# Shaping a minibinder for a DUF3783 protein

The target is a DUF3783 domain-containing protein from Bacillota: MKDTILVYRLPEYIKSKIQSIGKDLDIAIDEIDPHDIHQTMGYLLHLEGYQRQSQSSILTMMQEPFVFFALQKDNQLELLLQLFRLKGIPFIPYKAVLTQHNVNYTFSQLYQSVAKEYSYMTQKPQ

The starting binder has 68 residues: MERRLTKEELFERLYRDYRAFRALSGLISAEEALRIFLRRLLLFFEEPEDFREFAREFSGFVRERDAQ

A model of the two together, with the target as the first chain:
Amino acid sequence: MKDTILVYRLPEYIKSKIQSIGKDLDIAIDEIDPHDIHQTMGYLLHLEGYQRQSQSSILTMMQEPFVFFALQKDNQLELLLQLFRLKGIPFIPYKAVLTQHNVNYTFSQLYQSVAKEYSYMTQKPQ
Amino acid sequence: MERRLTKEELFERLYRDYRAFRALSGLISAEEALRIFLRRLLLFFEEPEDFREFAREFSGFVRERDAQ
């Protein structure tokens, strides 16, 4: 599988910077469509064996930007985070990296899990 | 959040999560399980230096609790 970054609800100027980094590092950049939030991460990554699921008509409130990293090597994550900083990409609180477990989560499930963990780790008042 | 957690309360919650992760991870060493567990948390820190200090402190907490 080619290294991939999925982006969700990023402003265009940030998305353009991430696309430039992806071109330099041969990383595919795809955007998650709001209509696909109930699809598995494996489907969104176009992995073999992951099929499109029946879609719920219920939309959840997922308004924050999100970045998902599907990388073959563990050490690339820290490099990418450094490059984000060097290229002036602001800190994006909601991020995750592909695992053998979360590949089977829907994006909606993953997003909500990450949002909860971020609140917990940073103790932000709501 | 109704009140701010103390560092000890946060570390207790993270320790429970870490132990659950370690138990499900099978035959890997406790040290490797901790390294993997902490790597996920890197994504929540804007400054790398803050993460490194957090990881050092939490690792010490884990060693102390594992010894009890």
């Amino acid at each position: 599988m080619k290294d991939t970054i999925l982006v969700y609800r990023l402003p265009e100027y940030i998305k353009s910077k991430i696309q430039s980094i992806g071109k330099d590092l041969d990383i595919a950049i795809d955007e998650i469509d709001p209509h696909d939030i109930h699809q598995t991460m494996g489907y969104l990554l176009h992995l073999e064996g992951y099929q499109r699921q029946s879609q719920s008509s219920i939309l959840t409130m997922m308004q924050e930007p999100f970045v998902f990293f599907a990388l073959q090597k563990d050490n690339q994550l820290e490099l990418l985070l450094q490059l984000f900083r060097l290229k002036g990409i602001p800190f994006i609180p909601y991020k995750a990296v592909l695992t053998q477990h979360n590949v089977n989560y829907t994006f909606s499930q993953l997003y909500q899990s990450v949002a909860k963990e971020y609140s917990y780790m940073t103790q932000k008042p709501q | 959040m109704e009140r701010r957690l103390t560092k000890e309360e946060l570390f207790e919650r993270l320790y429970r999560d870490y132990r659950a992760f370690r138990a499900l991870s099978g035959l890997i060493s406790a040290e490797e399980a901790l390294r993997i567990f902490l790597r996920r948390l890197l994504l929540f820190f804007e400054e790398p230096e803050d993460f490194r200090e957090f990881a050092r402190e939490f690792s010490g907490f884990v060693r102390e609790r594992d010894a009890q």

In the starting model, the binder's second helix lies against the target's Leu77, Leu81, Lys95 and Ala96, with charged Asp74, Glu78 and Arg85 nearby. The site continues along a target helix bearing Glu117, Tyr118, Tyr120 and Met121, which leads into the target's C-terminal tail.

In each round, a script makes one or more swaps in the incumbent, the best design so far. All structures and binding effects here are model predictions, so experiments might show something different.

## The binder's first helix and the end of its second

Does R13Q weaken binding? No, predicted binding looks about the same, and the starting design stays. The binder's Arg13, in the first helix, rests against the target's Tyr120. Glutamine keeps that contact and adds a hydrogen bond to it, suggesting that a positive charge is dispensable here.

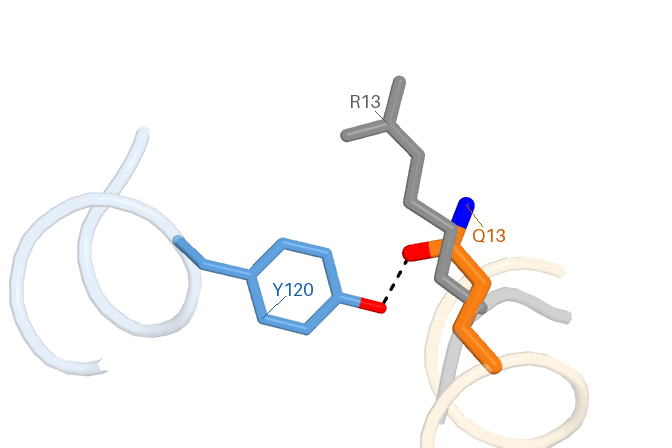
R13Q beside Tyr120, with the old side chain in gray, the new one in orange and the target in blue. Dashes in these pictures mark polar contacts in a single prediction; the description keeps to bonds found in a majority of the models.

Does L14M+L43F+E46M enhance binding? No, it greatly reduces predicted binding. In the incumbent, the binder's Leu14 meets the target's Tyr120 and Met121, Leu43 nestles among Leu77, Leu81, Lys95 and Ala96, and Glu46 touches Phe91 and Arg85. The variant cannot be placed reliably. Phenylalanine may be too bulky at position 43, but any of the swaps could be responsible.

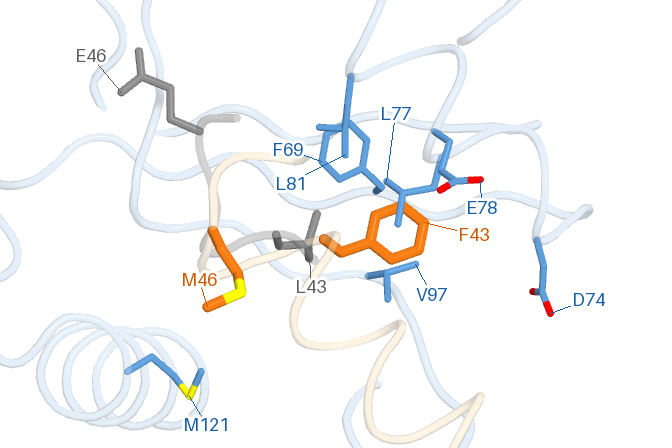
L43F+E46M laid onto the earlier design's pose, with target Phe69, Asp74, Leu77, Glu78, Leu81, Val97 and Met121.

Is F45A+P48Y a poorer binder than the incumbent? Yes, it is predicted to be far poorer. The binder's Phe45, in the loop after the second helix, covers the target's Met121, while Pro48 starts the third helix against Arg85. No dependable arrangement emerges for the variant. Losing a hydrophobic ring could hurt, as could losing a proline that stiffens the turn.

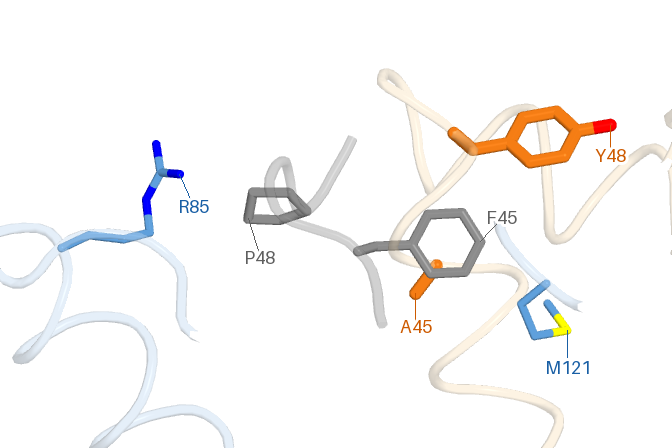
F45A+P48Y laid onto the earlier design's pose, near target Arg85 and Met121.

Does R13Q+L43G weaken binding? Yes, the model says it does, and leaves the binder's position uncertain. Since R13Q alone makes little difference, suspicion falls on the binder's Gly43. Glycine offers no side chain to the target's Leu77 and Leu81, and its flexibility may also fray the second helix.

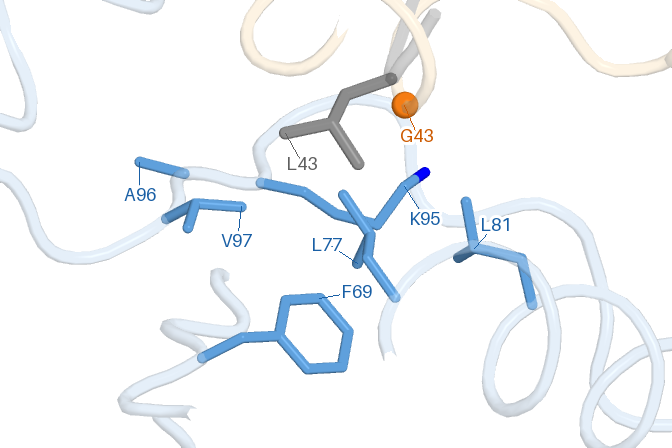
L43G among target Phe69, Leu77, Leu81, Lys95, Ala96 and Val97.

Does F45W+E46V+P48E improve binding? No, it reduces predicted binding. These swaps rebuild the binder's turn facing the target's Met121, Phe91 and Arg85, introducing a larger ring and a branched side chain while removing proline. The turn may change shape, though without a trustworthy model of the complex the cause stays open.

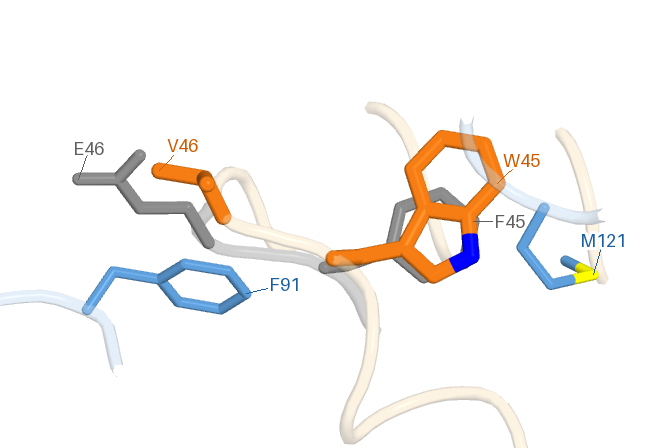
F45W+E46V beside target Phe91 and Met121.

Is L5F+L43V a poorer binder than the incumbent? No, it is predicted to be better, and it becomes the incumbent. The binder's Val43 keeps the backbone hydrogen bond to the target's Lys95 and the contact with Leu77, trading Leu81 and Ala96 for Phe69. In the binder's opening loop, Leu5 leans on the target's Gln123, whereas Phe5 bonds to it through the backbone and reaches Tyr120. Binder Leu41 also gains contact with target Glu117. Either swap could supply the benefit.

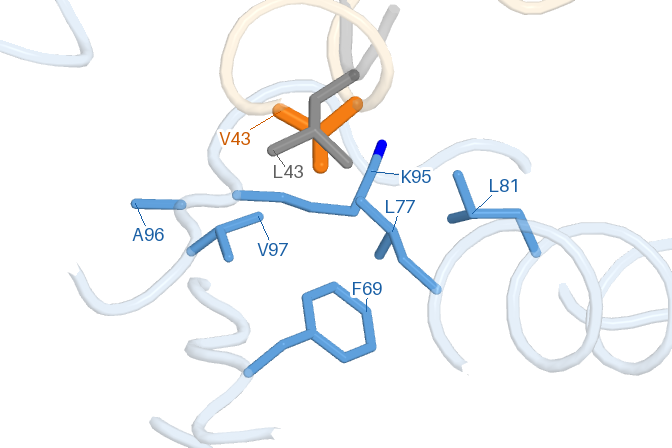
L43V among target Phe69, Leu77, Leu81, Lys95, Ala96 and Val97.

## Along the target's Tyr120 helix

Does F5L+L10Y weaken binding? Yes, it is computed to, so the incumbent stays. The binder's Leu5 retains the backbone bond to the target's Gln123 but leaves Tyr120. In the first helix, Tyr10 reaches target Met121 as well as Tyr120, yet binder Leu14 loses Met121 and Leu41 loses Glu117. The new contact may come at its neighbors' expense in this setting.

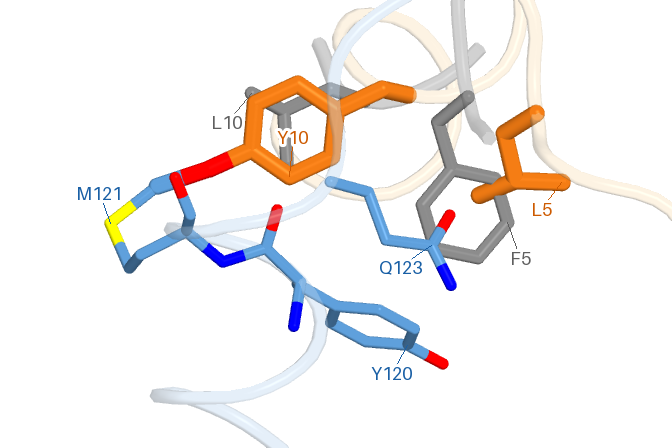
F5L+L10Y with target Tyr120, Met121 and Gln123.

Does F5L+L10Y+E47D enhance binding? No, predicted binding falls again. The binder's Tyr10 meets the target's Tyr120 and Met121, Leu14 again loses Met121, and Leu5 only grazes Gln123 and Lys124. Neither acid at binder position 47 holds a lasting contact. Binder Lys7 gains target Pro125 and binder Arg52 forms a salt bridge with Glu78, but these apparently do not compensate.

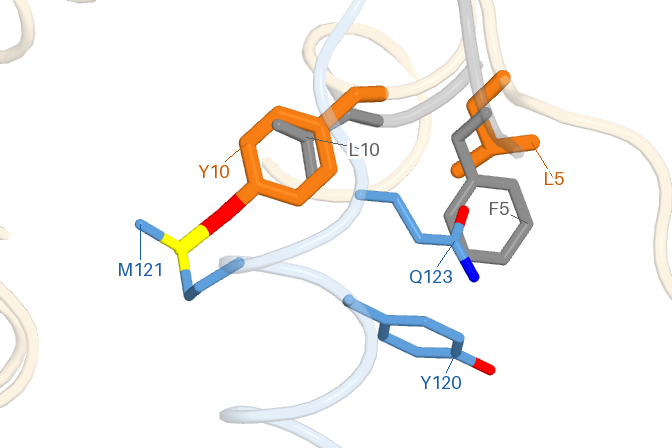
The F5L+L10Y portion of this variant, with target Tyr120, Met121 and Gln123.

Is F5L+L42A+F44Y a poorer binder than the incumbent? Yes, far poorer in the prediction, with no reliable placement. On the incumbent's second helix, Leu42 contacts the target's Leu77, Glu78 and Leu81, and Phe44 sits against Val114, Glu117 and Tyr118. Alanine removes hydrophobic surface, while tyrosine adds a hydroxyl that may be costly to bury. Neither effect can be separated from losing the binder's Phe5 ring.

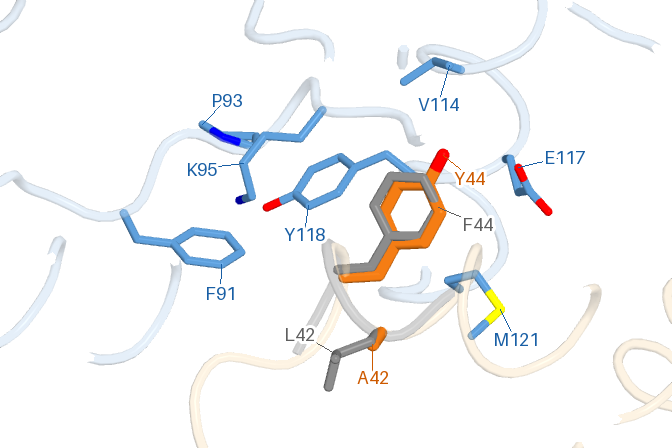
L42A+F44Y laid onto the earlier design's pose, with target residues including Val114, Glu117, Tyr118 and Met121.

## The target's Glu78, central surface and tail

Does R52H weaken binding? No, it strengthens predicted binding and is carried forward. The incumbent's Arg52, in the third helix, has no steady partner, but His52 hydrogen-bonds to the target's Glu78. The binder's Pro48 also settles against target Glu78 and Gln82. This lone swap earns the credit, perhaps because a shorter, less flexible side chain holds its hydrogen-bond donor in place more easily.

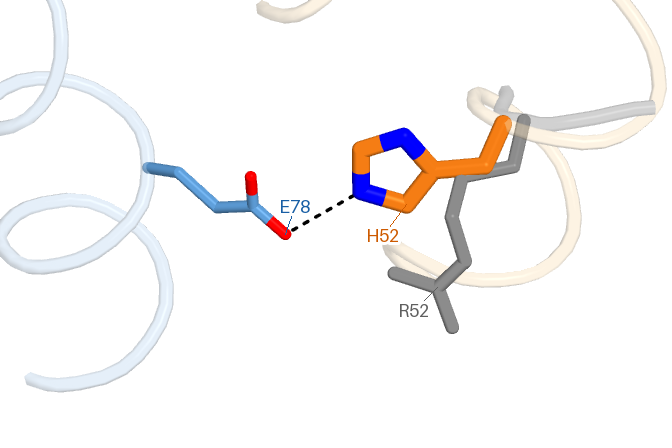
R52H beside target Glu78.

Does L10F+F44I+E47Q enhance binding? No, modelled binding drops sharply, and the complex becomes uncertain. The incumbent's Phe44 spans the target's Val114, Glu117, Tyr118 and Met121, a surface that isoleucine may cover poorly. The variant also removes the charge that pairs binder Glu47 with target Arg85 and enlarges Leu10 beside Tyr120, so no single cause stands out.

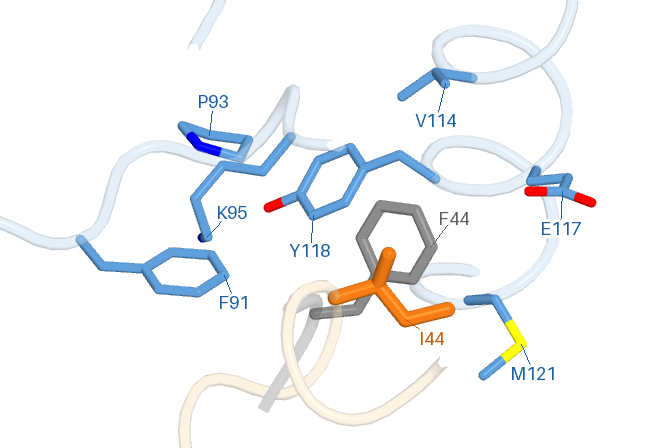
F44I among target Phe91, Pro93, Lys95, Val114, Glu117, Tyr118 and Met121.

Is E2S+L10Y+R22K a poorer binder than the incumbent? No, it is predicted to be better, and all three swaps are kept. Where the binder's Leu10 touches only the target's Tyr120, Tyr10 also lies along Met121, Gln123, Lys124 and Pro125. Its backbone hydrogen-bonds to Tyr120, and its hydroxyl to the backbone of Met121. The target's Lys124 gains contact with binder Phe54 and a salt bridge with Glu57, though it sits near the like-charged Lys7.

Binder positions 2 and 22 make no steady target contact before or after, so tyrosine is the likeliest contributor, although it is not tested alone. Its earlier appearances come with Leu5 and without His52, which suggests that its surroundings matter.

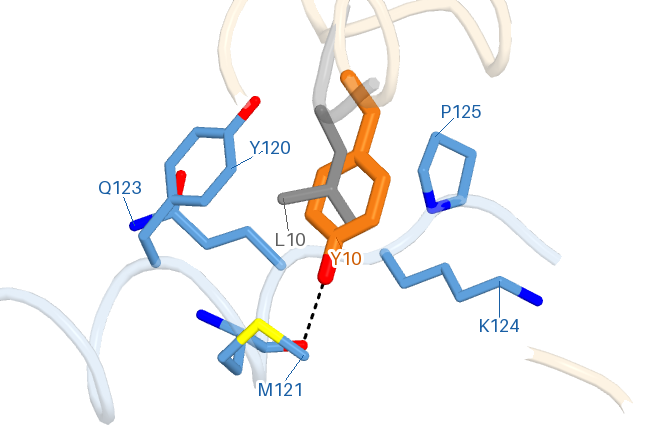
L10Y with target Tyr120, Met121, Gln123, Lys124 and Pro125.

## Around the target's Glu117 and Arg85

Does R13L+L41R+F54I weaken binding? Yes, severely, according to a prediction that finds no convincing arrangement. The binder's Leu41 lies against the target's Glu117 and Met121. Arginine might seem a good partner for the glutamate, but it could bury a charge beside methionine. The other swaps remove the binder's polar group near Tyr120 and its ring against Met121 and Lys124, so the blame may be shared.

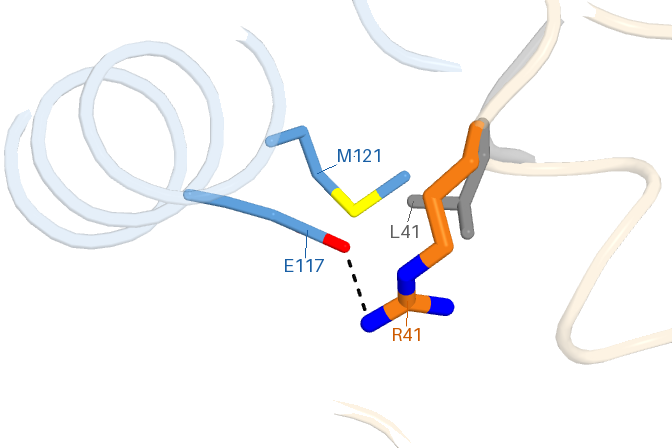
L41R beside target Glu117 and Met121.

Does F21I+R40K improve binding? No, it reduces computed binding. The binder's Phe21, in the first helix, rests on the target's His101, which isoleucine hardly reaches. Binder Lys40 preserves arginine's salt bridge to Glu117 but loses its contact with Thr99. Along the target's tail, binder Tyr10 loses Gln123 and Lys124, while Phe5 and Lys7 gain contacts. Keeping a charge pair does not appear sufficient when the packing around it thins.

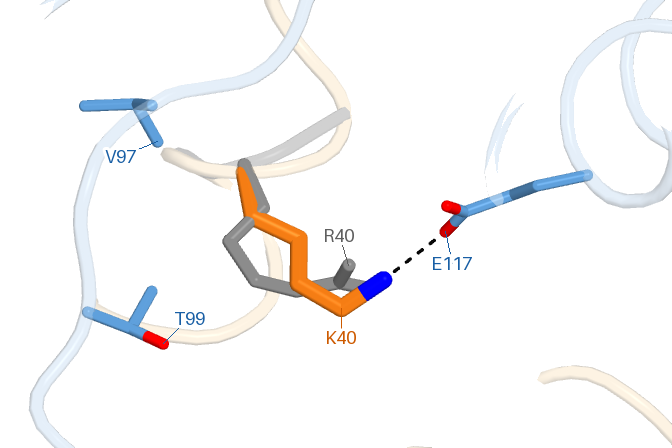
R40K with target Val97, Thr99 and Glu117.

Is E47D a poorer binder than the incumbent? No, it is predicted to be equivalent, and the swap is not kept. The binder's loop residue Glu47 has no steady partner in this incumbent, and the shorter aspartate only brushes the target's Arg85. Their salt bridge in other models comes and goes with glutamate present, so it probably contributes little.

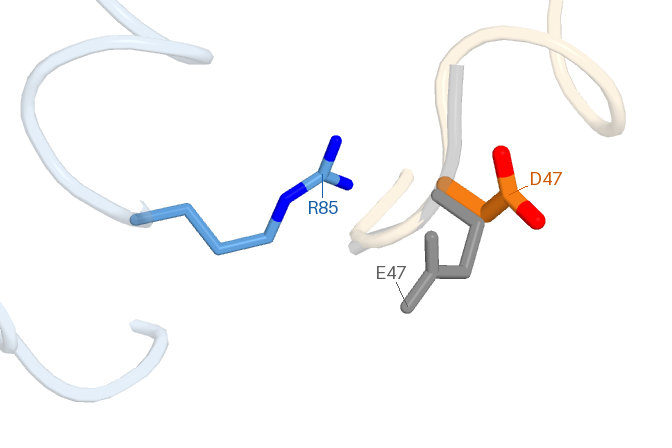
E47D near target Arg85.

## The binder's N-terminal face at Tyr120

Does R13M weaken binding? Yes, predicted binding is far weaker. The binder's Met13 still touches the target's Tyr120, but binder Tyr10 loses its hydrogen bonds to Tyr120 and Met121. Since glutamine is tolerated in the starting design, a polar side chain at position 13 may help organize this region in a way that methionine cannot.

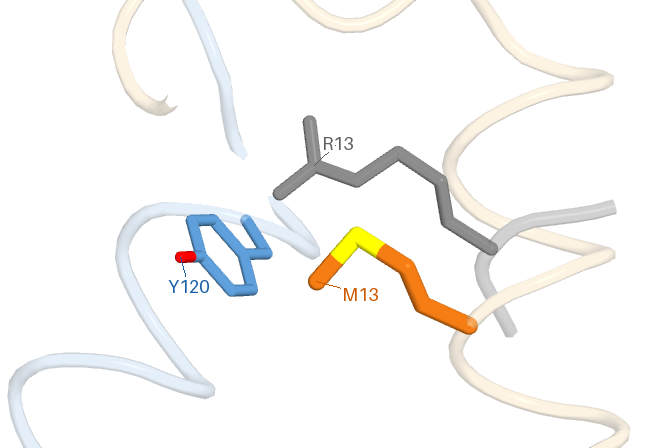
R13M beside target Tyr120.

Does F5L+L27G+I36L enhance binding? Yes, it enhances predicted binding, and this variant becomes the incumbent. The binder's Leu5 keeps the target's Tyr120 but gives up Gln123. Loop position 27 stays clear of the target, Leu36 in the second helix newly skims Asp74, and binder Ser25 loses a backbone hydrogen bond to target Gln100. These contacts do not explain the gain. Glycine might ease the binder's turn between helices, but no swap is isolated.

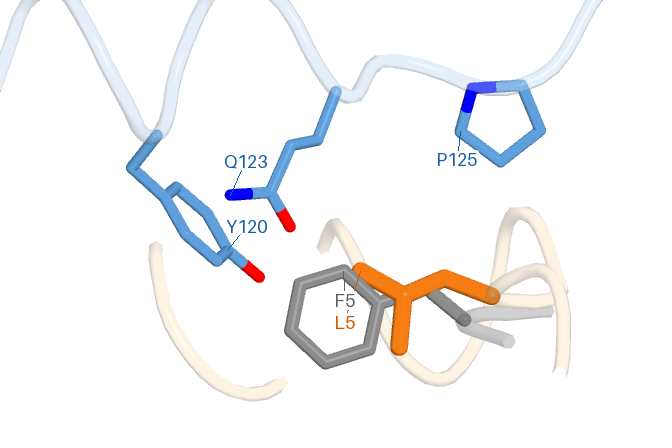
F5L with target Tyr120, Gln123 and Pro125.

Is Y10W+F45M a poorer binder than the incumbent? Yes, it is expected to be far poorer. The binder's Trp10 hydrogen-bonds to the backbone of the target's Tyr120, but lacks tyrosine's bond to Met121 and its packing with Tyr120 and Gln123. Met45 makes only glancing contacts where Phe45 covers Met121, and binder Leu14 and Leu41 lose Met121 too. Loosening this cluster plausibly outweighs the new contacts made by the binder's Arg4 and Leu5.

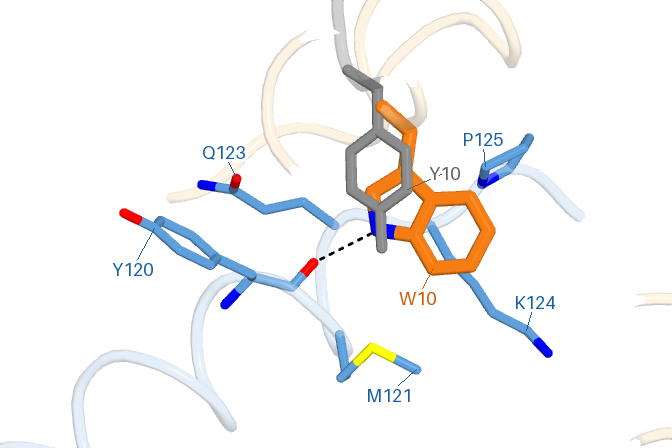
Y10W with target Tyr120, Met121, Gln123, Lys124 and Pro125.

## What this target wants

The best design is the one produced by F5L+L27G+I36L: MSRRLTKEEYFERLYRDYRAFKALSGGISAEEALRLFLRRLLVFFEEPEDFHEFAREFSGFVRERDAQ

It differs from the start by E2S+L10Y+R22K+L27G+I36L+L43V+R52H, with position 5 back at leucine. Its interface is confidently modelled, and it is predicted to bind far better than the starting design.

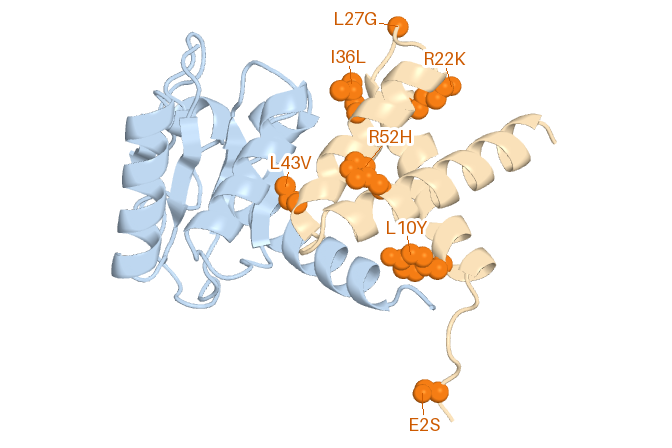
The whole final complex, with the target pale blue, the binder pale orange and side chains that differ from the start as orange spheres.

The predictions favor a hydrophobic center on the binder's second helix: Leu42 against the target's Leu77 and Leu81, a compact Val43 beside Phe69 with a backbone bond to Lys95, and Phe44 across Val114 and Tyr118. The target's Met121 is best surrounded, here by binder residues including Leu14, Leu41, Phe45 and Phe54.

Around that center, they favor well-placed polar groups. In the right surroundings, binder Tyr10 offers both a ring and hydrogen bonds to the stretch from Tyr120 to Pro125, with a polar residue nearby at binder position 13. The binder's His52 pairs with the target's Glu78, Arg40 with Glu117, Glu57 with Lys124, and Arg35 and Arg39 with Asp74.

The clearest things to avoid in the binder are methionine at position 13 and glycine at 43. On the weaker evidence of combined swaps, the predictions also disfavor a large ring at 43, a charge at 41, a trimmed side chain at 42, and replacing Phe44 or Phe45.